# A helical minibinder on the surface of acyl carrier protein

The binder covers a largely hydrophobic patch of helices and loops on a Bacillus acyl carrier protein, with acidic side chains around its edge. The binder has 94 residues. It lays its second helix across the patch, with further contacts from a loop and its third helix.

Target sequence: MEDTNKEKIIQIVWCCVEEVNESLENKIDLKKGLKAHLYDWEGYLDSLGLVSLLVSIEQGLEDELGLSVDLVNLDTMSQHNSPFKTIETLVAYIIECQETLKSLT

Starting binder sequence: SKLMEEAAREAEAKVLLKEAAIKVFEEYKEMLKKVFSPDEKIQEKQLKMLLELMIMDGNAAYERYKDELTVEEIVEGYAKGARDYFDKVEAALQ

The predicted pose of the binder on its target:
């Protein structure tokens, strides 16, 4: 049950990364799968690129899963070590945001 | 105590870094509006998101340099780096 939810989140994130990647001069290395670096020393996104990606992911989460999450929140981001470093850390971060939202309902 | 002094230093640094992030953000806000979406609701979201990410980057800079630099040096380096980045973004628009 939760594996199916994680797979949907991965699919949404992956599609958004592919879309942002089309406009990048230096492409994110999608051959690395979930280990692909996004926003760190080895990542290909600068601050504006990360904004574009996260806005797209928020829209995808709402459209496909009905989730209205705020991915850029200083309180929740500070509880995670580099949430935007890789696709894997971003997916884990989104899942925790979703679980926090569920506990409020 | 040593832990209380380190906590006070960190709290001071985070306040000063947040103030620096806001100051730099406001200096470049009109240029950023040209880069972001022409849709006002989307643009407001993009601007808010960018400012929050800048604050996160400032806190990360403190953690990275706290054992090597003074608070003042970290804050000044952060602000210079942010301005240098936005100067390059602005130049690319021209």
């Amino acid at each position: 049950m939760e594996d199916t939810n994680k797979e949907k989140i991965i699919q949404i994130v992956w599609c958004c990364v592919e879309e942002v990647n089309e406009s990048l001069e230096n492409k994110i290395d999608l051959k690395k799968g979930l280990k692909a670096h996004l926003y760190d020393w080895e990542g290909y996104l600068d601050s504006l690129g990360l904004v574009s990606l996260l806005v797209s992911i928020e829209q995808g989460l709402e459209d496909e899963l009905g989730l209205s999450v705020d991915l850029v929140n200083l309180d929740t981001m500070s509880q995670h070590n580099s949430p935007f470093k890789t696709i894997e850390t971003l997916v884990a971060y989104i899942i925790e945001c979703q679980e926090t939202l569920k506990s409020l309902t | 105590s040593k832990l209380m002094e380190e906590a006070a230093r960190e709290a001071e640094a985070k306040v000063l870094l947040k103030e620096a992030a806001i100051k730099v953000f406001e200096e470049y806000k009109e240029m950023l509006k040209k880069v972001f979406s022409p849709d006002e609701k989307i643009q407001e979201k993009q601007l808010k998101m960018l400012l929050e990410l800048m604050i996160m980057d400032g806190n990360a800079a403190y953690e990275r340099y706290k054992d090597e630099l003074t608070v003042e040096e970290i804050v000044e380096g952060y602000a210079k780096g942010a301005r240098d980045y936005f100067d390059k973004v602005e130049a690319a628009l021209q």

All structures and binding effects here are computed, not measured. Each mutant is made from the best design so far and compared with it. Target residues are labelled as such, and all others belong to the binder.

## Around target V72 and the acidic edge

The first mutant is E52->L/Y85->M. In helix 2, E52 rests against target V72 and L74. In helix 3, Y85 touches target D46 and L48, hydrogen bonding to the former and to the backbone of the latter. The predicted change in binding is a decrease, so the starting design stays. L52 touches target V72 and M77, while M85 keeps only a contact with target D46 and makes neither hydrogen bond. Either substitution could be responsible.

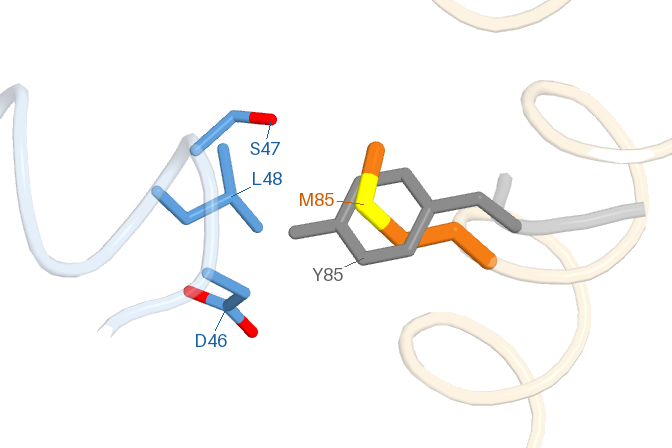
Y85->M beside target D46, S47 and L48, with the old side chain in gray, the new one in orange and target residues in blue. The close-ups each come from a single predicted structure, whose polar contacts are dashed; the text counts only contacts that most of the models share.

E52->N changes only the glutamate lying against target V72 and L74. On this prediction, it would make binding stronger, and it is carried forward. N52 keeps both contacts and adds a hydrogen bond to the backbone of target V72. An amide can donate a hydrogen bond where a carboxylate cannot, which plausibly explains the gain. Removing a negative charge near an acidic surface may also help.

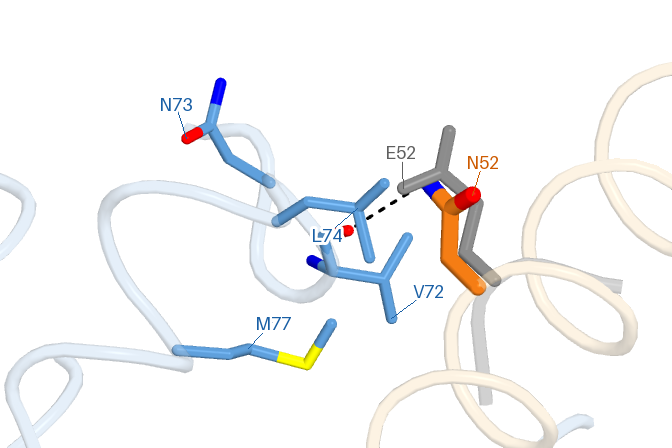
E52->N with target V72, N73, L74 and M77.

K48->R replaces a helix 2 lysine that has no steady contact with the target. The mutant is predicted to be probably tighter than the best design so far, and it takes that place. R48 forms a salt bridge with target D70. Both side chains are positive, so the benefit likely comes from arginine's longer reach and its broad guanidinium group, which pairs well with a carboxylate.

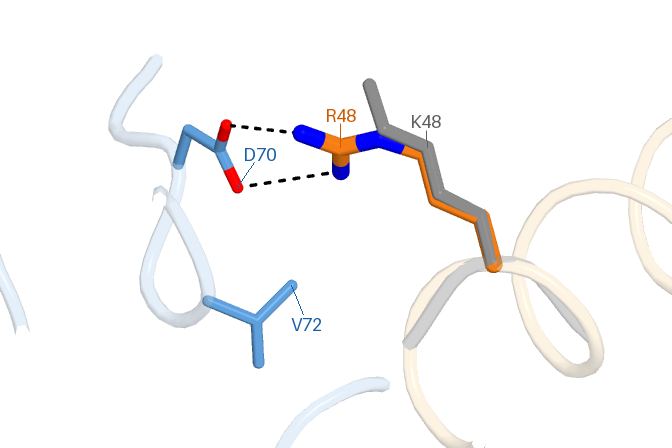
K48->R with target D70 and V72.

Y85->F removes the hydroxyl from a tyrosine that now touches target D46 and S47 and hydrogen bonds to target D46 and the target L48 backbone. The computed change in binding is essentially none, and Y85 stays. F85 lies against target D46 and L48 without either hydrogen bond. This suggests that the ring supplies most of what the position contributes: a hydrogen bond at an interface may merely replace one made with water.

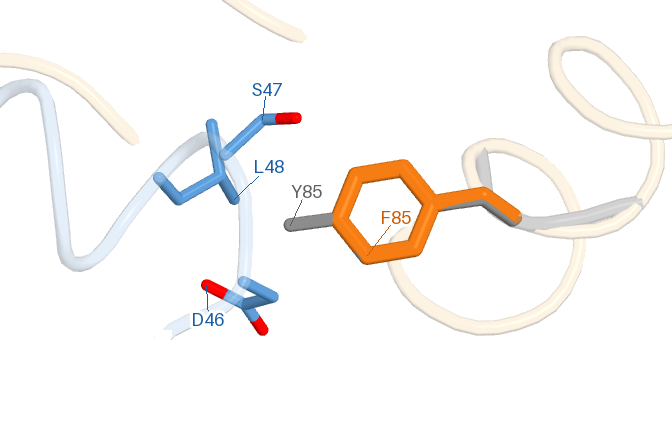
Y85->F with target D46, S47 and L48.

K45->R alters a helix 2 lysine that forms a salt bridge with target E58. As modelled, binding would be no different, so K45 remains. R45 pairs with both target E58 and D70. Since R48 already engages target D70, a second partner for that charge may add little.

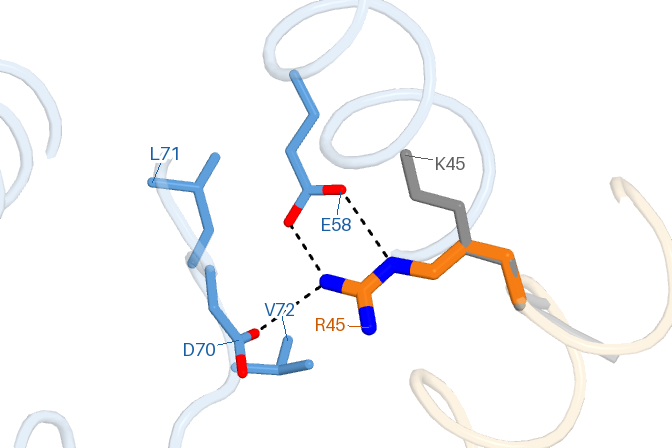
K45->R with target E58, D70, L71 and V72.

## The hydrophobic patch and its borders

K18->W/Q46->I changes a helix 1 lysine that grazes target L74 and a helix 2 glutamine that rests on target V51. The prediction marks it as probably far looser than the best design so far, and it is dropped. W18 finds no steady contact, and I46 still touches target V51. Other contacts shift, with F36 losing target V51, M49 losing target E58 and L53 losing target L54. The binder may sit differently, but the effect cannot be assigned to one substitution.

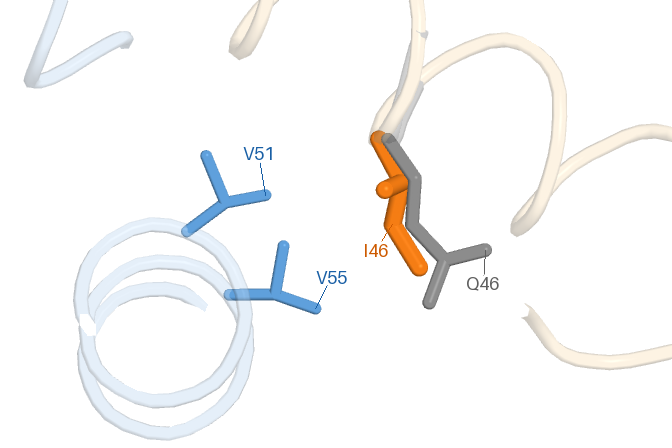
Q46->I with target V51 and V55.

N52->F puts an aromatic ring in place of the asparagine that touches target V72 and L74 and bonds to the target V72 backbone. The expected change in binding is a large decrease, so N52 stays. F52 touches the same two residues but cannot make the hydrogen bond, and L53 loses contact with target L54. The site appears to suit a small polar group better than added hydrophobic bulk.

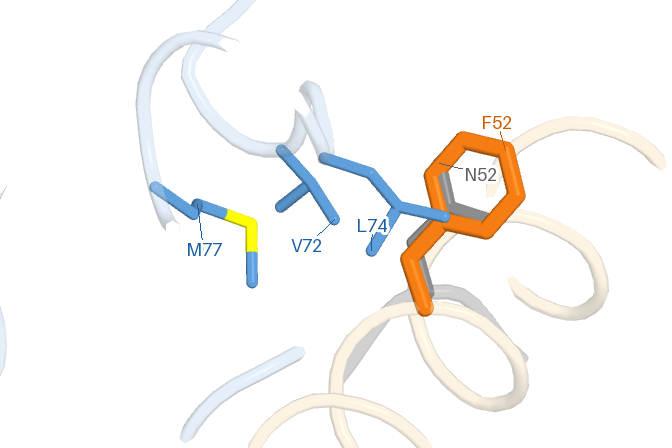
N52->F with target V72, L74 and M77.

M56->L replaces a helix 2 methionine nestled among target Y39, M77, P83 and F84. On this prediction, binding would be much weaker, and M56 is retained. L56 reaches only target M77 and F84. Leucine is also hydrophobic, but it is shorter and branched, and probably cannot fill the recess as the flexible methionine does.

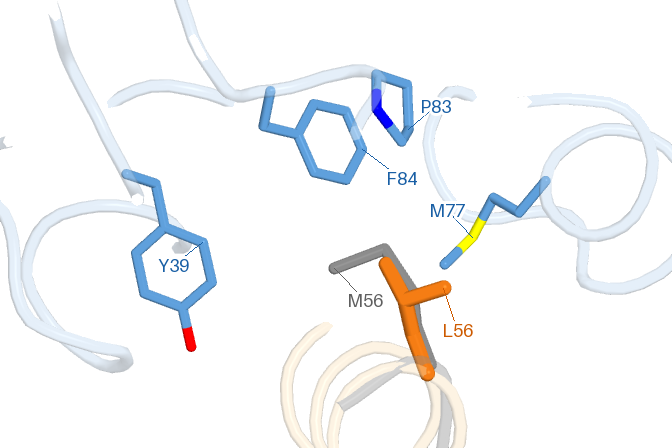
M56->L with target Y39, M77, P83 and F84.

L32->Y enlarges a helix 1 residue that only brushes target L48. Modelled binding is probably looser than in the best design so far, so L32 stays. Y32 makes no steady target contact, and Y85 loses its contact with target S47. These small changes do not clearly explain the result.

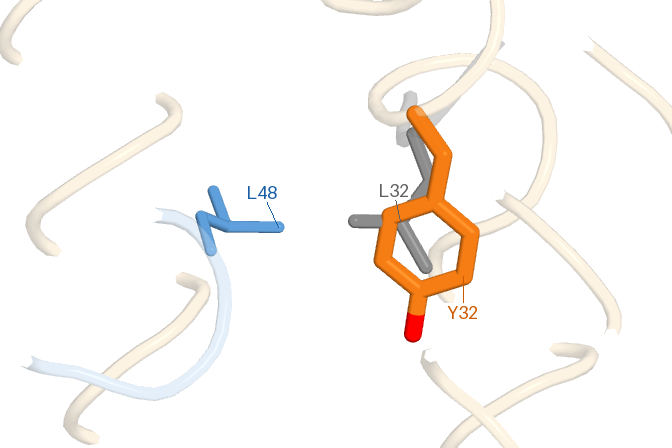
L32->Y with target L48.

L50->Y/L53->D changes two leucines in the middle of helix 2. Binder L50 lies against target L48 and V51, while binder L53 meets target L50, L54, V72 and F84. The predicted change in binding is a large decrease, and neither substitution is kept. The mutant cannot be placed reliably on the target, so its contacts are unknown. Burying a charged aspartate among hydrophobic residues is a likely cost, though the larger tyrosine may also interfere.

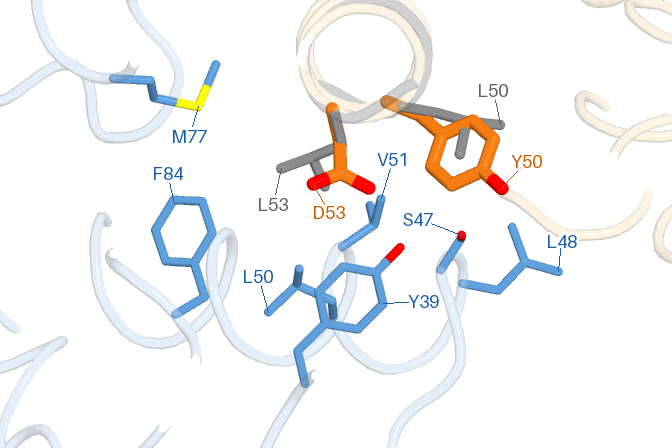
L50->Y/L53->D laid onto the earlier design's pose, with target residues including L48, L50, V51 and F84.

Q46->V/D57->S alters the glutamine on target V51 and a helix 2 aspartate that touches and hydrogen bonds to target Y39. By the calculation, the pair would make binding much weaker, and it is set aside. V46 still meets target V51, but S57 only grazes target W41 and Y44. Neighbouring M56 trades target Y39, P83 and F84 for target L74 and S78. Losing the hydrogen bond may unseat this part of the helix, although valine, which favors helices poorly, could contribute.

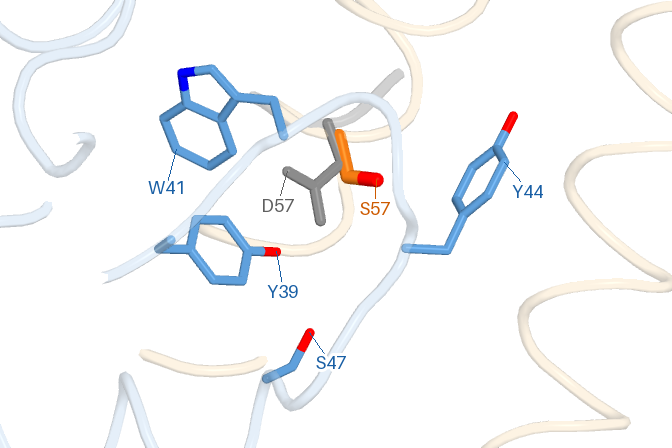
D57->S with target Y39, W41, Y44 and S47.

I42->L/L53->I exchanges isomers at two helix 2 positions. I42 has no steady target contact, and L53 touches target L50, L54, V72 and F84. Predicted binding is probably tighter than in the best design so far, and both substitutions are carried forward. L42 just reaches target V55, while I53 lies against target Y39, L50 and V51. Isoleucine's shape may fit the patch better, or leucine may steady the helix at position 42. Neither is tested alone.

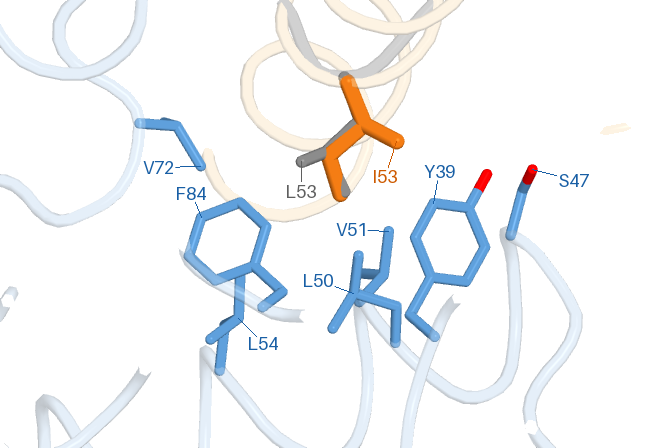
L53->I with target residues including Y39, L50, V51 and L54.

## Along helix 2 and its flanks

F36->V/K45->Y changes a loop phenylalanine on target L48 and V51, along with the lysine paired with target E58. The computed change in binding is about nil, and the pair is not adopted. V36 only skims target L48, but V35 now contacts that residue, and Y45 touches and hydrogen bonds to target E58. The new contacts may make up for the lost ones, or the two substitutions may have opposing effects.

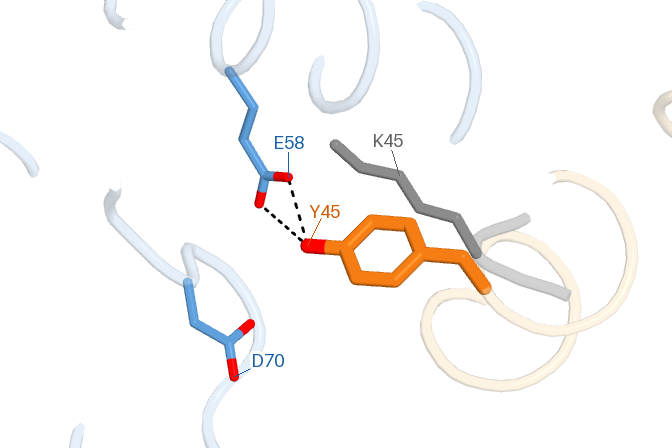
K45->Y with target E58 and D70.

K23->E reverses the charge of a helix 1 residue with no steady target contact. On this prediction, binding would be about the same, and K23 stays. E23 makes no steady contact either, and is probably too far from the acidic edge for its charge to matter.

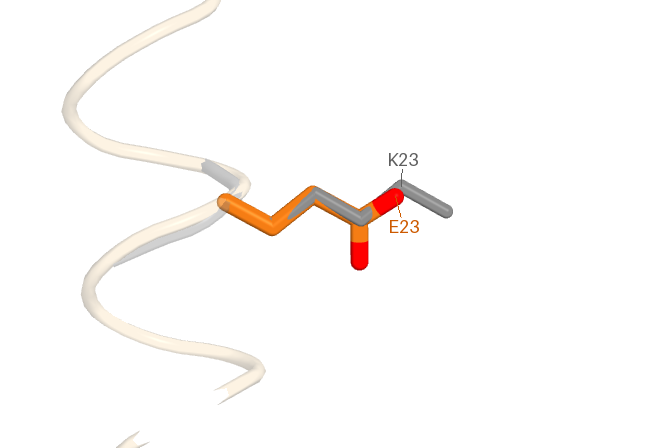
K23->E, with no target residue close enough to be drawn.

N52->A trims away the amide that bonds to the target V72 backbone, on a side chain touching target V72 and L74. The modelled complex is probably looser than that of the best design so far, so N52 is kept. A52 touches target M77 instead. N59 gains a hydrogen bond to that residue's backbone, but R48 loses its salt bridge and I55 loses target L74. With glutamate, phenylalanine and alanine each faring worse than asparagine, its backbone hydrogen bond is the simplest explanation.

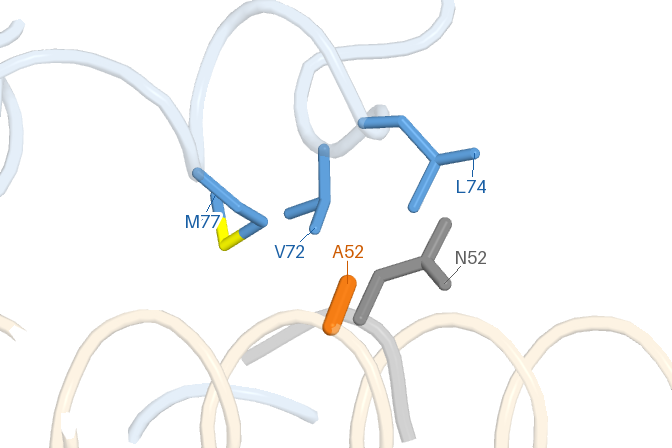
N52->A with target V72, L74 and M77.

D57->M replaces the aspartate that touches and hydrogen bonds to target Y39. The expected change in binding is a decrease, and D57 stays. M57 still touches target Y39 but makes no hydrogen bond. The polar interaction seems to matter here, even though it brings a negative charge to an acidic target.

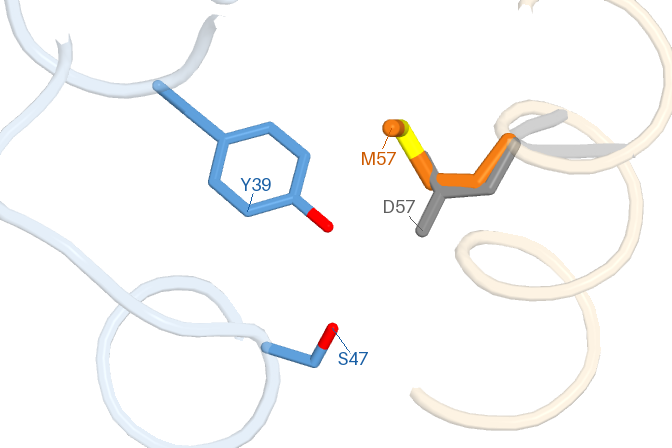
D57->M with target Y39 and S47.

M49->Y/L50->T changes a methionine spanning target V51, L54, V55, E58 and V72, and the leucine on target L48 and V51. As computed, the pair would make binding weaker, so it is dropped. Y49 gains hydrogen bonds to target E58 and D70 but loses target L54, and T50 barely reaches the leucine's former partners. M56 also loses target P83. The added polar contacts apparently do not repay the lost hydrophobic packing, though the share of each substitution is unknown.

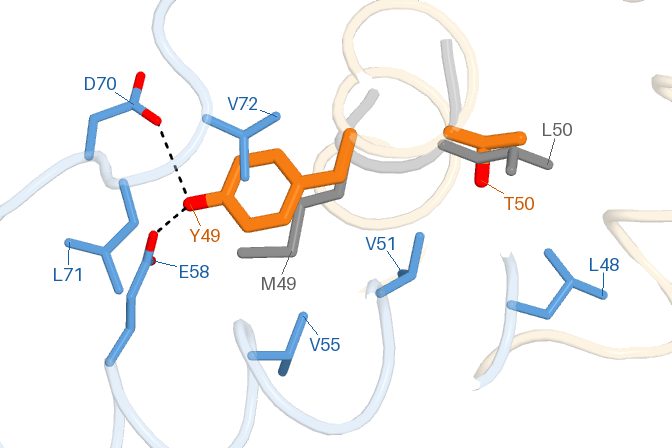
M49->Y/L50->T with target residues including L48, V51, E58 and D70.

K18->E reverses the charge of the helix 1 lysine that grazes target L74. Its predicted binding is probably indistinguishable from that of the best design so far, and K18 remains. E18 has no steady target contact, which suggests that the lysine's glancing touch contributes little.

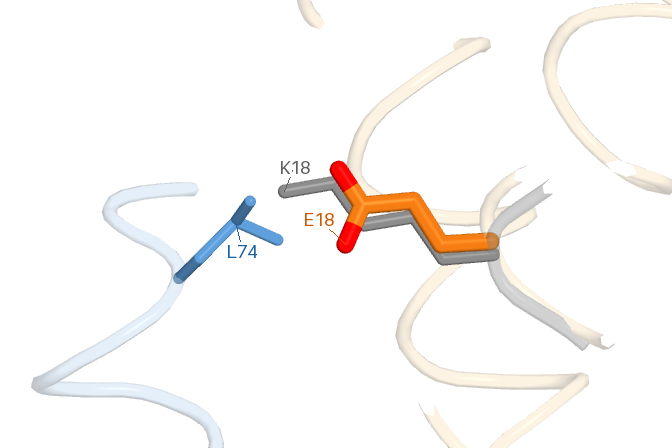
K18->E with target L74.

## The whole interface

The best design overall carries I42->L/K48->R/E52->N/L53->I. It is predicted to bind far better than the starting design, and its interface is modelled with confidence.

Final binder sequence: SKLMEEAAREAEAKVLLKEAAIKVFEEYKEMLKKVFSPDEKLQEKQLRMLLNIMIMDGNAAYERYKDELTVEEIVEGYAKGARDYFDKVEAALQ

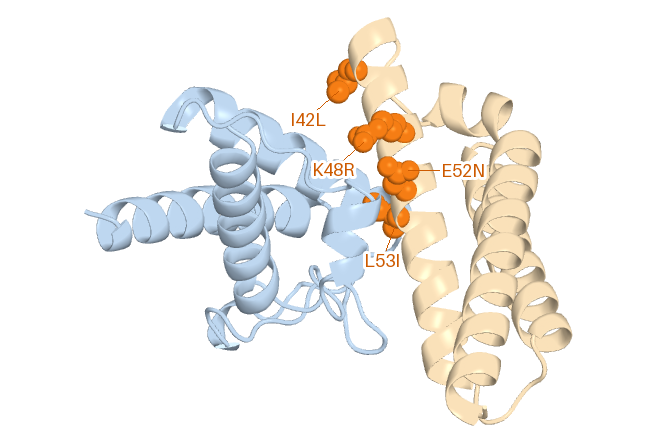
The final complex, with the target in pale blue, the binder in pale orange and the side chains that differ from the start as orange spheres.

The predictions favor a helix that presents hydrophobic side chains to the middle of the patch. M49, L50 and I53 cover the area around target V51, and position 56 does much better with a long, flexible methionine than with leucine among target Y39, M77, P83 and F84. Beside target D46 and L48, position 85 suits an aromatic ring, with or without a hydroxyl.

Around that core, the predictions favor well-placed polar groups: asparagine at 52 for the target V72 backbone, aspartate at 57 for target Y39, and arginine at 48 for target D70. Position 45 accepts lysine or arginine opposite target E58, and charge reversal at 18 or 23 makes little difference. They disfavor removing the hydrogen bonds at 52 and 57, placing tyrosine at 32, and the paired substitutions that bring polar or charged groups into positions 49, 50 and 53.